The binder covered a mixed surface on a nucleotidyltransferase domain-containing protein from Rothia: a helix with exposed hydrophobic side chains, neighbouring strands bearing acidic ones, and a rim of nonpolar and charged residues. All structures and effects on binding described here were computed, and none was measured at the bench.

Target sequence: MTASADSLRLQKLIADNSDAIGAIFRKYGATNPRLFGSVARGDAHAQSDIDIMVDIDDTKGATIMKLAGISESLRRLLGIRVDVVTPTVLREKISAEAKKDLVTIC

Starting minibinder, 86 residues: SPKDAGLRMMKDRLRKAAKISAQAVVEFAEIAFKEFSKNPIYDDTQEKTAEFIVKNFSKETVERIYQLFKDLGLDYAERVLKKAMQ

Predicted starting complex, target first:
């Protein structure tokens, strides 16, 4: 096993709540959720956030508020901090590194 | 609340941008304040984010953001940032 115990715990937390997480994404019009970062890589620690990338139609505005709404809803559901981003909100360099880690969820 | 979540995201994103560069901070501030300027329900979020920016970033970075808001015609954002700078 190469994944840390915290990574496995957080991956299980996501899997155990898949239906509720999916409902939150649908509420905000977010699609194609993918885990990235330390939890996706398997090297998370006890204080690690869950990092999720989604697609959102940003032609209608309110993208930051939608991301914030998703992040807060997931935090309340899961009891831990969840950082939700889109490719267009990240700087190109950070977005390219995150894309190497992507693991589709829900 | 949506406004509290928005402010928390603003602070988190600005902190992450700062680890990259001052330019990243300015770029993210542009994106965020353009969005928040579209609806006055976010005026309080703009005020509190402006206070955070002034408190946490260099005078040079803050002045770059201020000039950007002026150039873009973001009148409320400009006013609240100027107030926080004082």
């Amino acid at each position: 096993m190469t994944a840390s115990a915290d990574s496995l715990r957080l991956q299980k937390l996501i899997a155990d709540n898949s239906d509720a997480i999916g409902a939150i994404f649908r509420k905000y019009g977010a699609t194609n959720p993918r885990l990235f970062g330390s939890v996706a890589r398997g090297d998370a620690h006890a204080q690690s956030d869950i990092d999720i990338m989604v697609d959102i139609d940003d032609t209608k505005g309110a993208t930051i508020m939608k991301l914030a709404g998703i992040s807060e809803s997931l935090r309340r559901l899961l009891g831990i901090r969840v950082d939700v981003v889109t490719p267009t909100v990240l700087r190109e360099k950070i977005s390219a590194e995150a894309k190497k880690d992507l693991v589709t969820i829900c | 609340s949506p406004k509290d979540a928005g402010l928390r995201m603003m602070k988190d994103r600005l902190r992450k941008a700062a680890k990259i560069s001052a330019q990243a901070v300015v770029e993210f501030a542009e994106i965020a304040f353009k969005e928040f300027s579209k609806n006055p329900i976010y005026d309080d979020t703009q005020e509190k984010t402006a206070e955070f920016i002034v408190k946490n970033f260099s005078k040079e970075t803050v002045e770059r953001i201020y000039q950007l808001f002026k150039d873009l015609g973001l009148d409320y954002a400009e006013r609240v940032l100027k107030k926080a700078m004082q």

Two binder helices made most of the starting contacts. On the first, Arg8 paired with target Glu72, while Arg13 and Lys16 paired with target Asp83. On the second, Phe28 and Phe36 lay against target Ile64, and Glu35 hydrogen-bonded to the target backbone from Thr63 to Met65. Each variant was made by mutating the incumbent, the best binder so far, and was compared with it.

## Variant 1: D12R

D12R, in the first helix, was predicted to be helpful and gave a new incumbent. Binder Asp12 had formed a salt bridge with target Arg81, whereas arginine bridged to target Asp49 and Asp83. Reaching these carboxylates probably outweighed the repulsion from Arg81. Binder Phe28 also gained contact with target Val89.

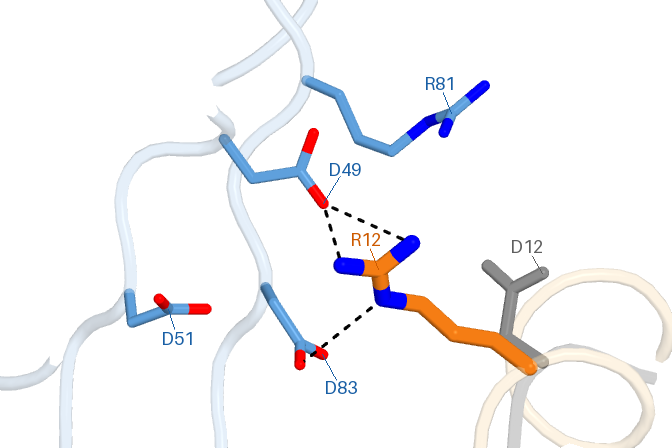
D12R, with the old side chain in gray, the new one in orange, and target Asp49, Asp51, Arg81 and Asp83 in blue. Dashes in these pictures mark polar contacts in a single prediction; the text follows the consensus of the predictions, so the two can differ.

## Variant 2: R13K/E27R

With R13K/E27R, the modelled interface deteriorated sharply, and the pair was dropped. Binder Arg13 had bridged to target Asp83, and Glu27, in the binder's second helix, to target Arg91. The variant could not be placed reliably. Lysine's shorter reach or a positive charge facing Arg91 might have been responsible.

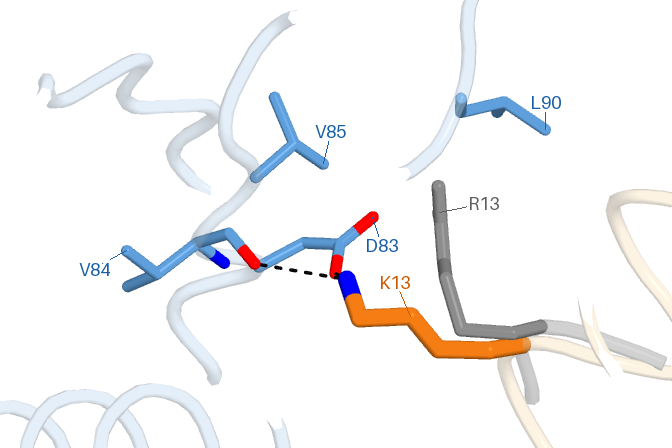
R13K beside target Asp83, Val84, Val85 and Leu90.

## Variant 3: K16Q

K16Q was predicted to be very harmful, so the incumbent stood. Binder Lys16 had formed a salt bridge with target Asp83, which neutral glutamine cannot do. No dependable binding arrangement emerged, suggesting that this charge helped anchor the first helix.

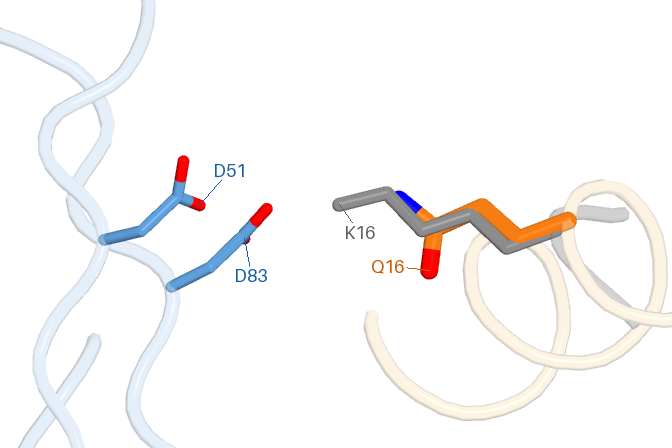
K16Q with target Asp51 and Asp83.

## Variant 4: S1Y

The modelled interface deteriorated with S1Y, at the binder's amino terminus, and serine stayed. Ser1 had only grazed target Arg76, and the variant's position on the target was uncertain. So faint a contact did not explain the loss.

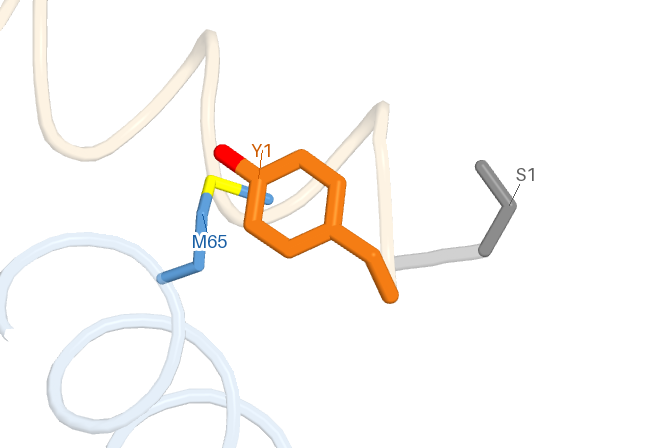
S1Y, with the variant laid onto the earlier design's pose and target Met65 drawn.

## Variant 5: F36Y/T45L

F36Y/T45L greatly improved the modelled interface, and both mutations were kept. Binder Phe36 had rested against target Ile64 and Met65, while tyrosine kept only Ile64. In the binder's third helix, Thr45 had lacked a lasting contact, and leucine brushed both of those target residues.

The binder also shifted. Its Pro2 and Ile41 met target Met65 and its Ile31 met target Leu90, while its Arg13 and Glu27 lost their salt bridges and its Ile20 left target Ile94. Broader hydrophobic coverage may have driven the gain, but neither mutation could be credited alone.

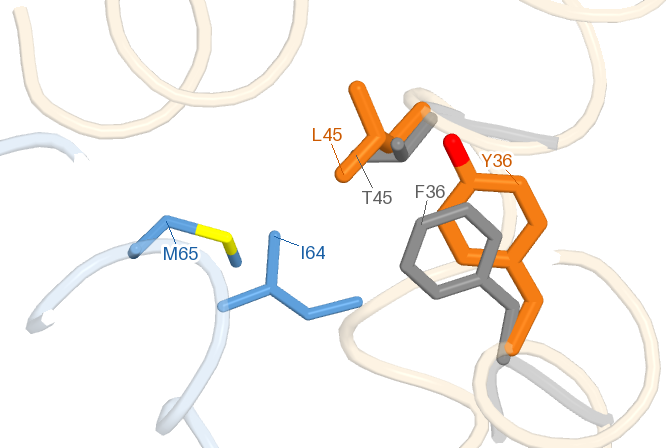
F36Y/T45L near target Ile64 and Met65, with the old binder laid onto the new pose.

## Variant 6: M9Y/M10V

The first-helix pair M9Y/M10V was predicted to be helpful and was carried forward. Binder Tyr9 kept methionine's packing against target Ile64, Leu67 and Ala68 and added a hydrogen bond to the backbone of target Val84. Binder Met10 had lain against target Ile64 and Leu90, whereas valine only skimmed Ile64.

The binder moved again, bringing its Phe28 onto target Ile64 and Val89 and taking its Tyr36 off Ile64. A ring tipped with a hydroxyl plausibly suited a nonpolar patch bordered by backbone, though tyrosine was not tested separately.

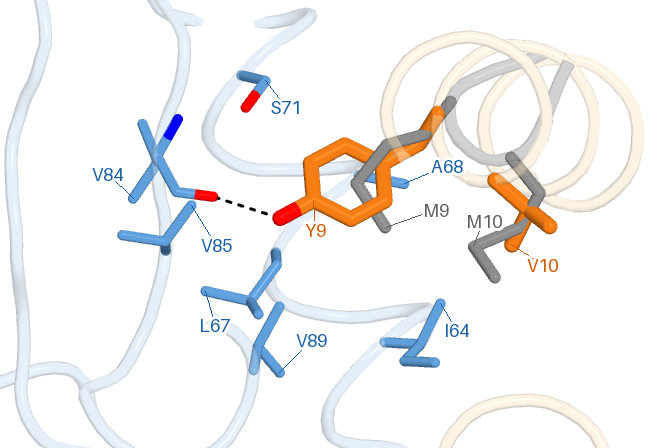
M9Y/M10V among target Ile64, Leu67, Ala68, Ser71, Val84, Val85 and Val89.

## Variant 7: E35W/L45W

Under E35W/L45W the modelled interface deteriorated severely, and the incumbent remained. Binder Glu35 had hydrogen-bonded to the backbone of target Thr63, Ile64 and Met65, where a helix begins. Tryptophan packed nearby without those bonds, while binder Trp45 contacted target Met65 as leucine had. A helix's first turn exposes amide groups that suit a carboxylate, so losing this cap was a likely cause, although bulk at position 45 may have contributed.

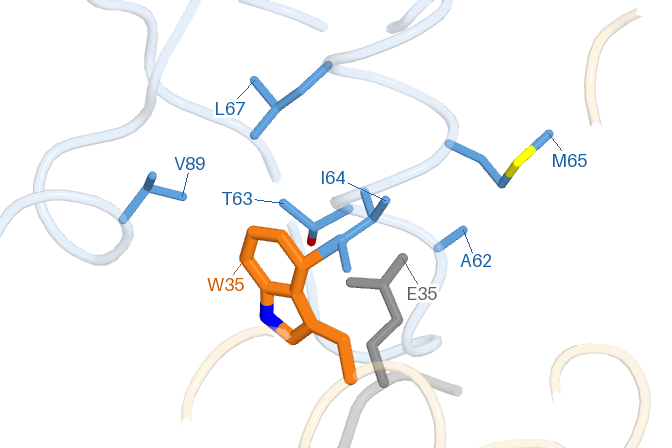
E35W with target Ala62, Thr63, Ile64, Met65, Leu67 and Val89.

## Variant 8: A32M

A32M, in the second helix, was predicted to be harmful and was set aside. Binder Ala32 had lightly touched target Ile64, yet the longer methionine found no consistent partner. The site may have had room only for a small side chain.

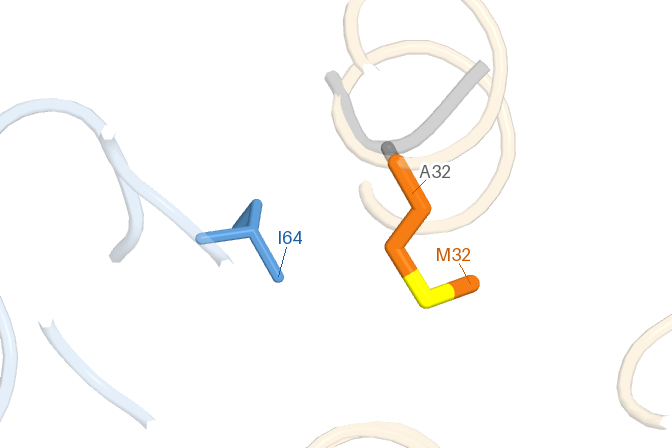
A32M next to target Ile64.

## Variant 9: R12K

R12K was predicted to be harmless but offered no gain, so arginine stayed. In the incumbent, Arg12 lay against target Arg81 and bridged to target Asp83. Lysine bridged to target Asp49 instead, still close to Arg81. Either positive side chain apparently suited this acidic patch.

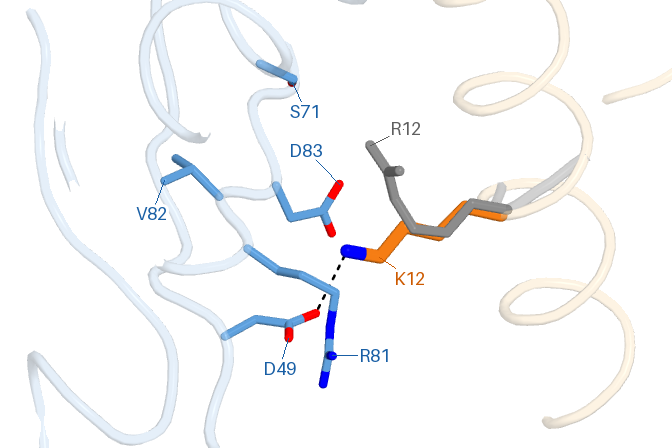
R12K with target Asp49, Ser71, Arg81, Val82 and Asp83.

## Variant 10: R13Y/I20V

The modelled interface deteriorated with R13Y/I20V, and neither mutation was retained. Binder Tyr13 packed against target Asp83 and Val85 but could not replace arginine's salt bridge to Asp83, and binder Lys16 lost its bridge to target Asp49. Binder Val20 preserved isoleucine's contact with target Ile94, making the lost charge pairing the likelier explanation.

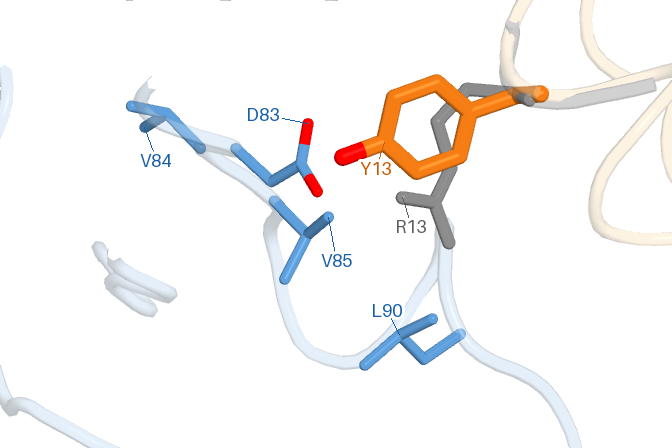
R13Y beside target Asp83, Val84, Val85 and Leu90.

## Variant 11: L45M

L45M left the modelled interface about as good as before, and leucine was kept. Both side chains rested on target Met65, suggesting that either could supply the nonpolar contact. New contacts elsewhere, including a salt bridge from binder Glu30 to target Arg91, brought no clear advantage.

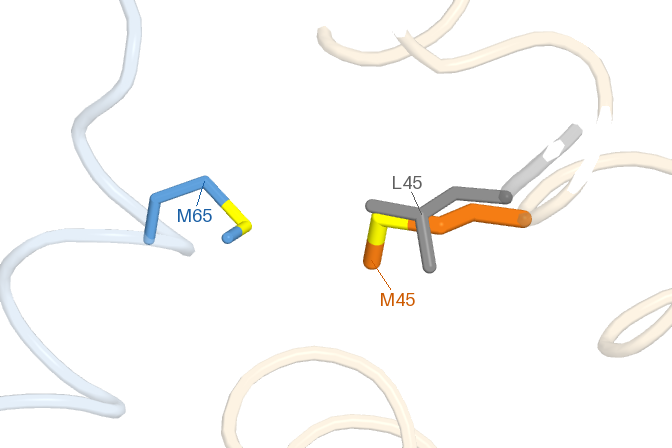
L45M with target Met65.

## Variant 12: E35N/L45V

E35N/L45V was predicted to be harmful and was not adopted. Of binder Glu35's backbone hydrogen bonds, asparagine kept only the one to target Ile64, although it added a bond to target Asp58. Binder Val45 still reached target Met65, but binder Phe28 lost contact with Ile64. A neutral, less complete helix cap could account for the result, though the mutations were not separated.

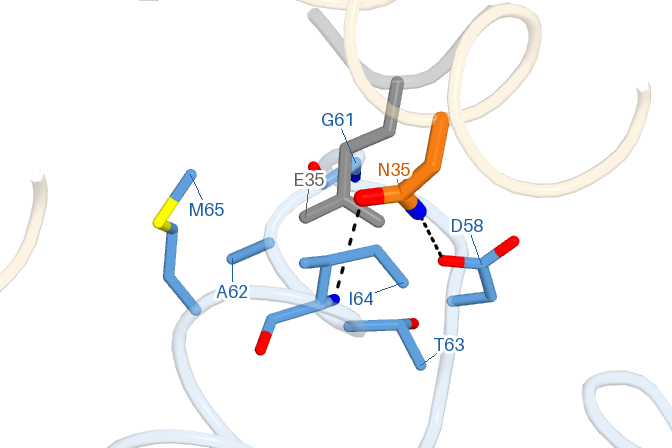
E35N near target Asp58 and Gly61 through Met65.

## Variant 13: F28L/E35D

With F28L/E35D, both in the second helix, the modelled interface deteriorated and the incumbent held. Binder Phe28 had covered target Ile64 and Val89, while leucine made no stable contact. Binder Asp35 kept the negative charge, but its backbone bonds moved to target Ala62, Thr63 and Ile64, leaving Met65. The missing ring, the shorter acid or both may have mattered.

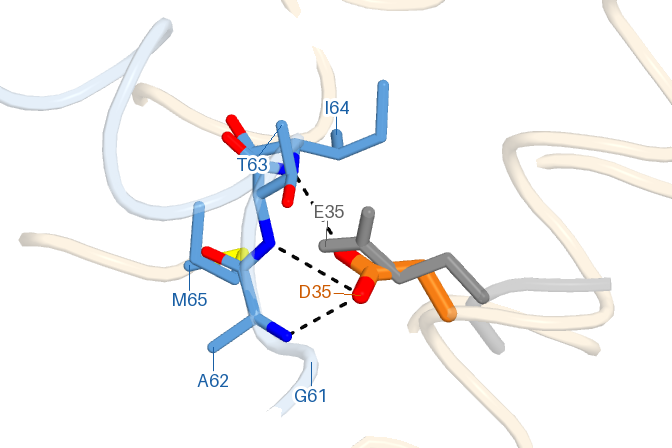
E35D alongside target Gly61 through Met65.

## Variant 14: E27Y/Y36F

E27Y/Y36F was predicted to be helpful, and this variant became the incumbent. Binder Glu27 had bridged to target Arg91 but also sat near the like-charged target Glu92. Tyrosine kept the packing against Arg91 and hydrogen-bonded to the backbone of target Thr88. Binder Tyr36 had by then no persistent contact, and restoring phenylalanine recovered packing against target Ile64 and Met65. Relieved repulsion, the new bond and the regained packing could each have contributed.

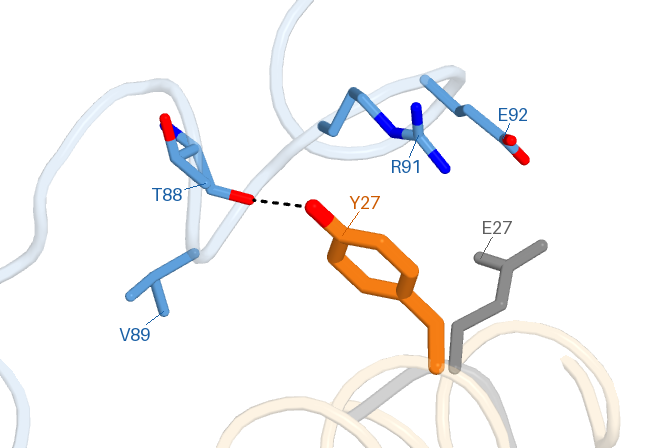
E27Y with target Thr88, Val89, Arg91 and Glu92.

## Variant 15: D44K/E63Q

D44K/E63Q, in the binder's third and fourth helices, was predicted to be harmless, without displacing the incumbent. Neither position engaged the target steadily before or after, which probably explained why their charges mattered so little.

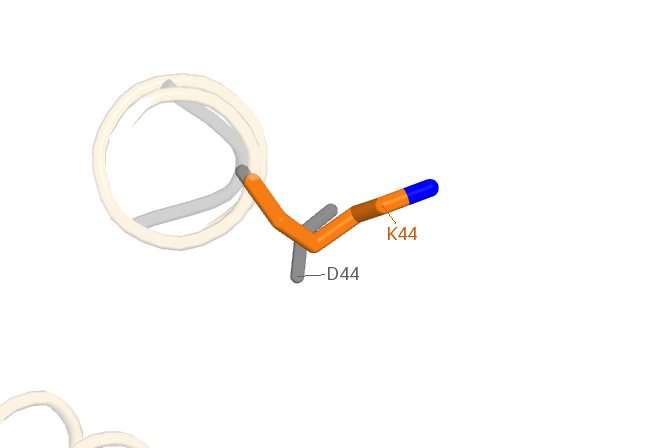
D44K, with no target residue close enough to be drawn.

## Variant 16: I20V/Y66F

The modelled interface held level with I20V/Y66F, and the pair was not taken up. Binder Ile20 had leaned on target Ile94, whereas valine merely brushed target Glu92. Binder position 66 stayed outside the interface with either ring. The Ile94 contact therefore seemed dispensable.

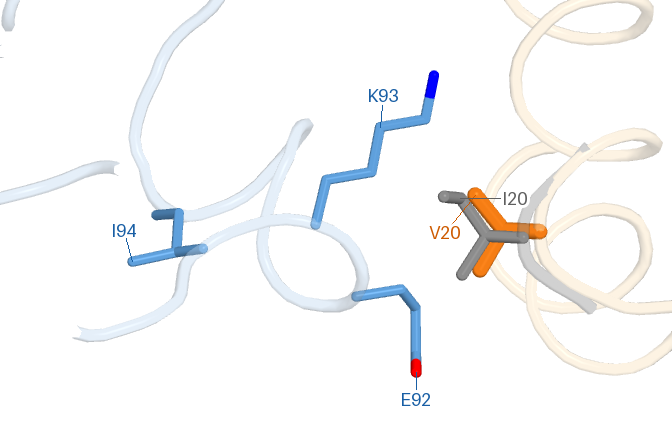
I20V near target Glu92, Lys93 and Ile94.

## Variant 17: Q23E

Q23E, in the second helix, was predicted to be harmless but no better, so glutamine remained. A glancing contact with target Glu92 gave way to an equally light one with target Arg91. The added charge formed no salt bridge, perhaps because it lay too far out on the rim.

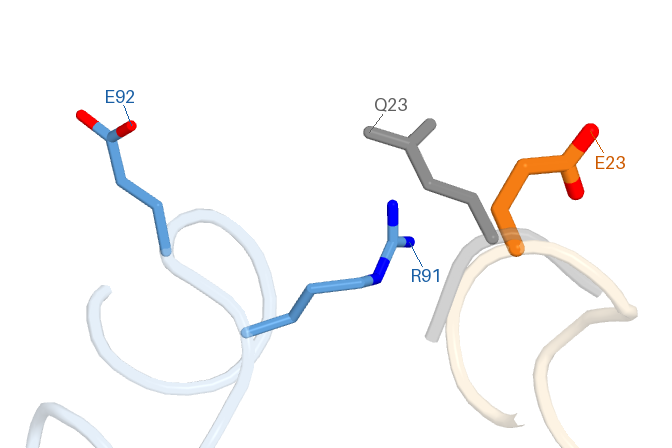
Q23E with target Arg91 and Glu92.

## The best design and what the target favored

Variant 14 was the best overall, with a confidently modelled interface and predicted binding far better than the start's. It carried M9Y/M10V/D12R/E27Y/T45L, position 36 having returned to phenylalanine.

Final sequence: SPKDAGLRYVKRRLRKAAKISAQAVVYFAEIAFKEFSKNPIYDDLQEKTAEFIVKNFSKETVERIYQLFKDLGLDYAERVLKKAMQ

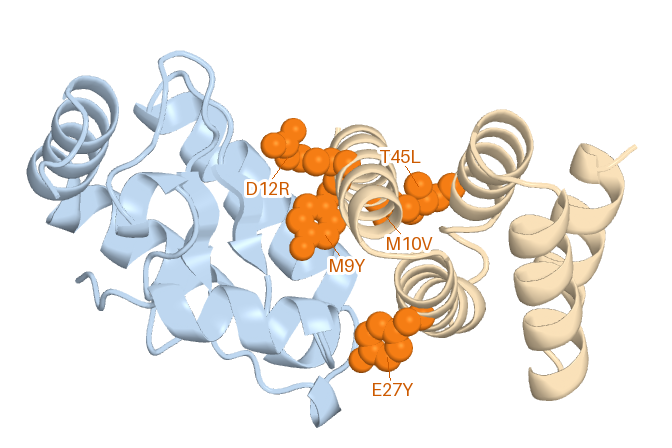
The whole final complex, with the target in pale blue, the binder in pale orange and the side chains that differ from the start as orange spheres.

The predictions favored a binder that covered the hydrophobic patch around target Ile64 and Met65 with rings, here Tyr9, Phe28, Phe36 and Tyr42, supported by a small residue at binder position 32 and leucine or methionine at 45. They also favored hydrogen bonds to the target backbone: binder Glu35 capped the target helix, while binder Tyr9 and Tyr27 reached target Val84 and Thr88. The evidence for positions 9, 27, 28, 35 and 36 came from paired mutations, so their individual roles remained inferences.

Opposite target Asp49, Asp51 and Asp83, the predictions favored positive charge on the binder: lysine at 16, arginine or lysine at 12, and probably arginine at 13. They tolerated the substitutions tried at binder positions 23, 44, 63 and 66. They argued against neutralizing the binder's Lys16, placing an acid at 12, or putting a large side chain at 1 or 32, and, less directly, against giving up its Arg13, the ring of its Phe28, or the length and charge of its Glu35.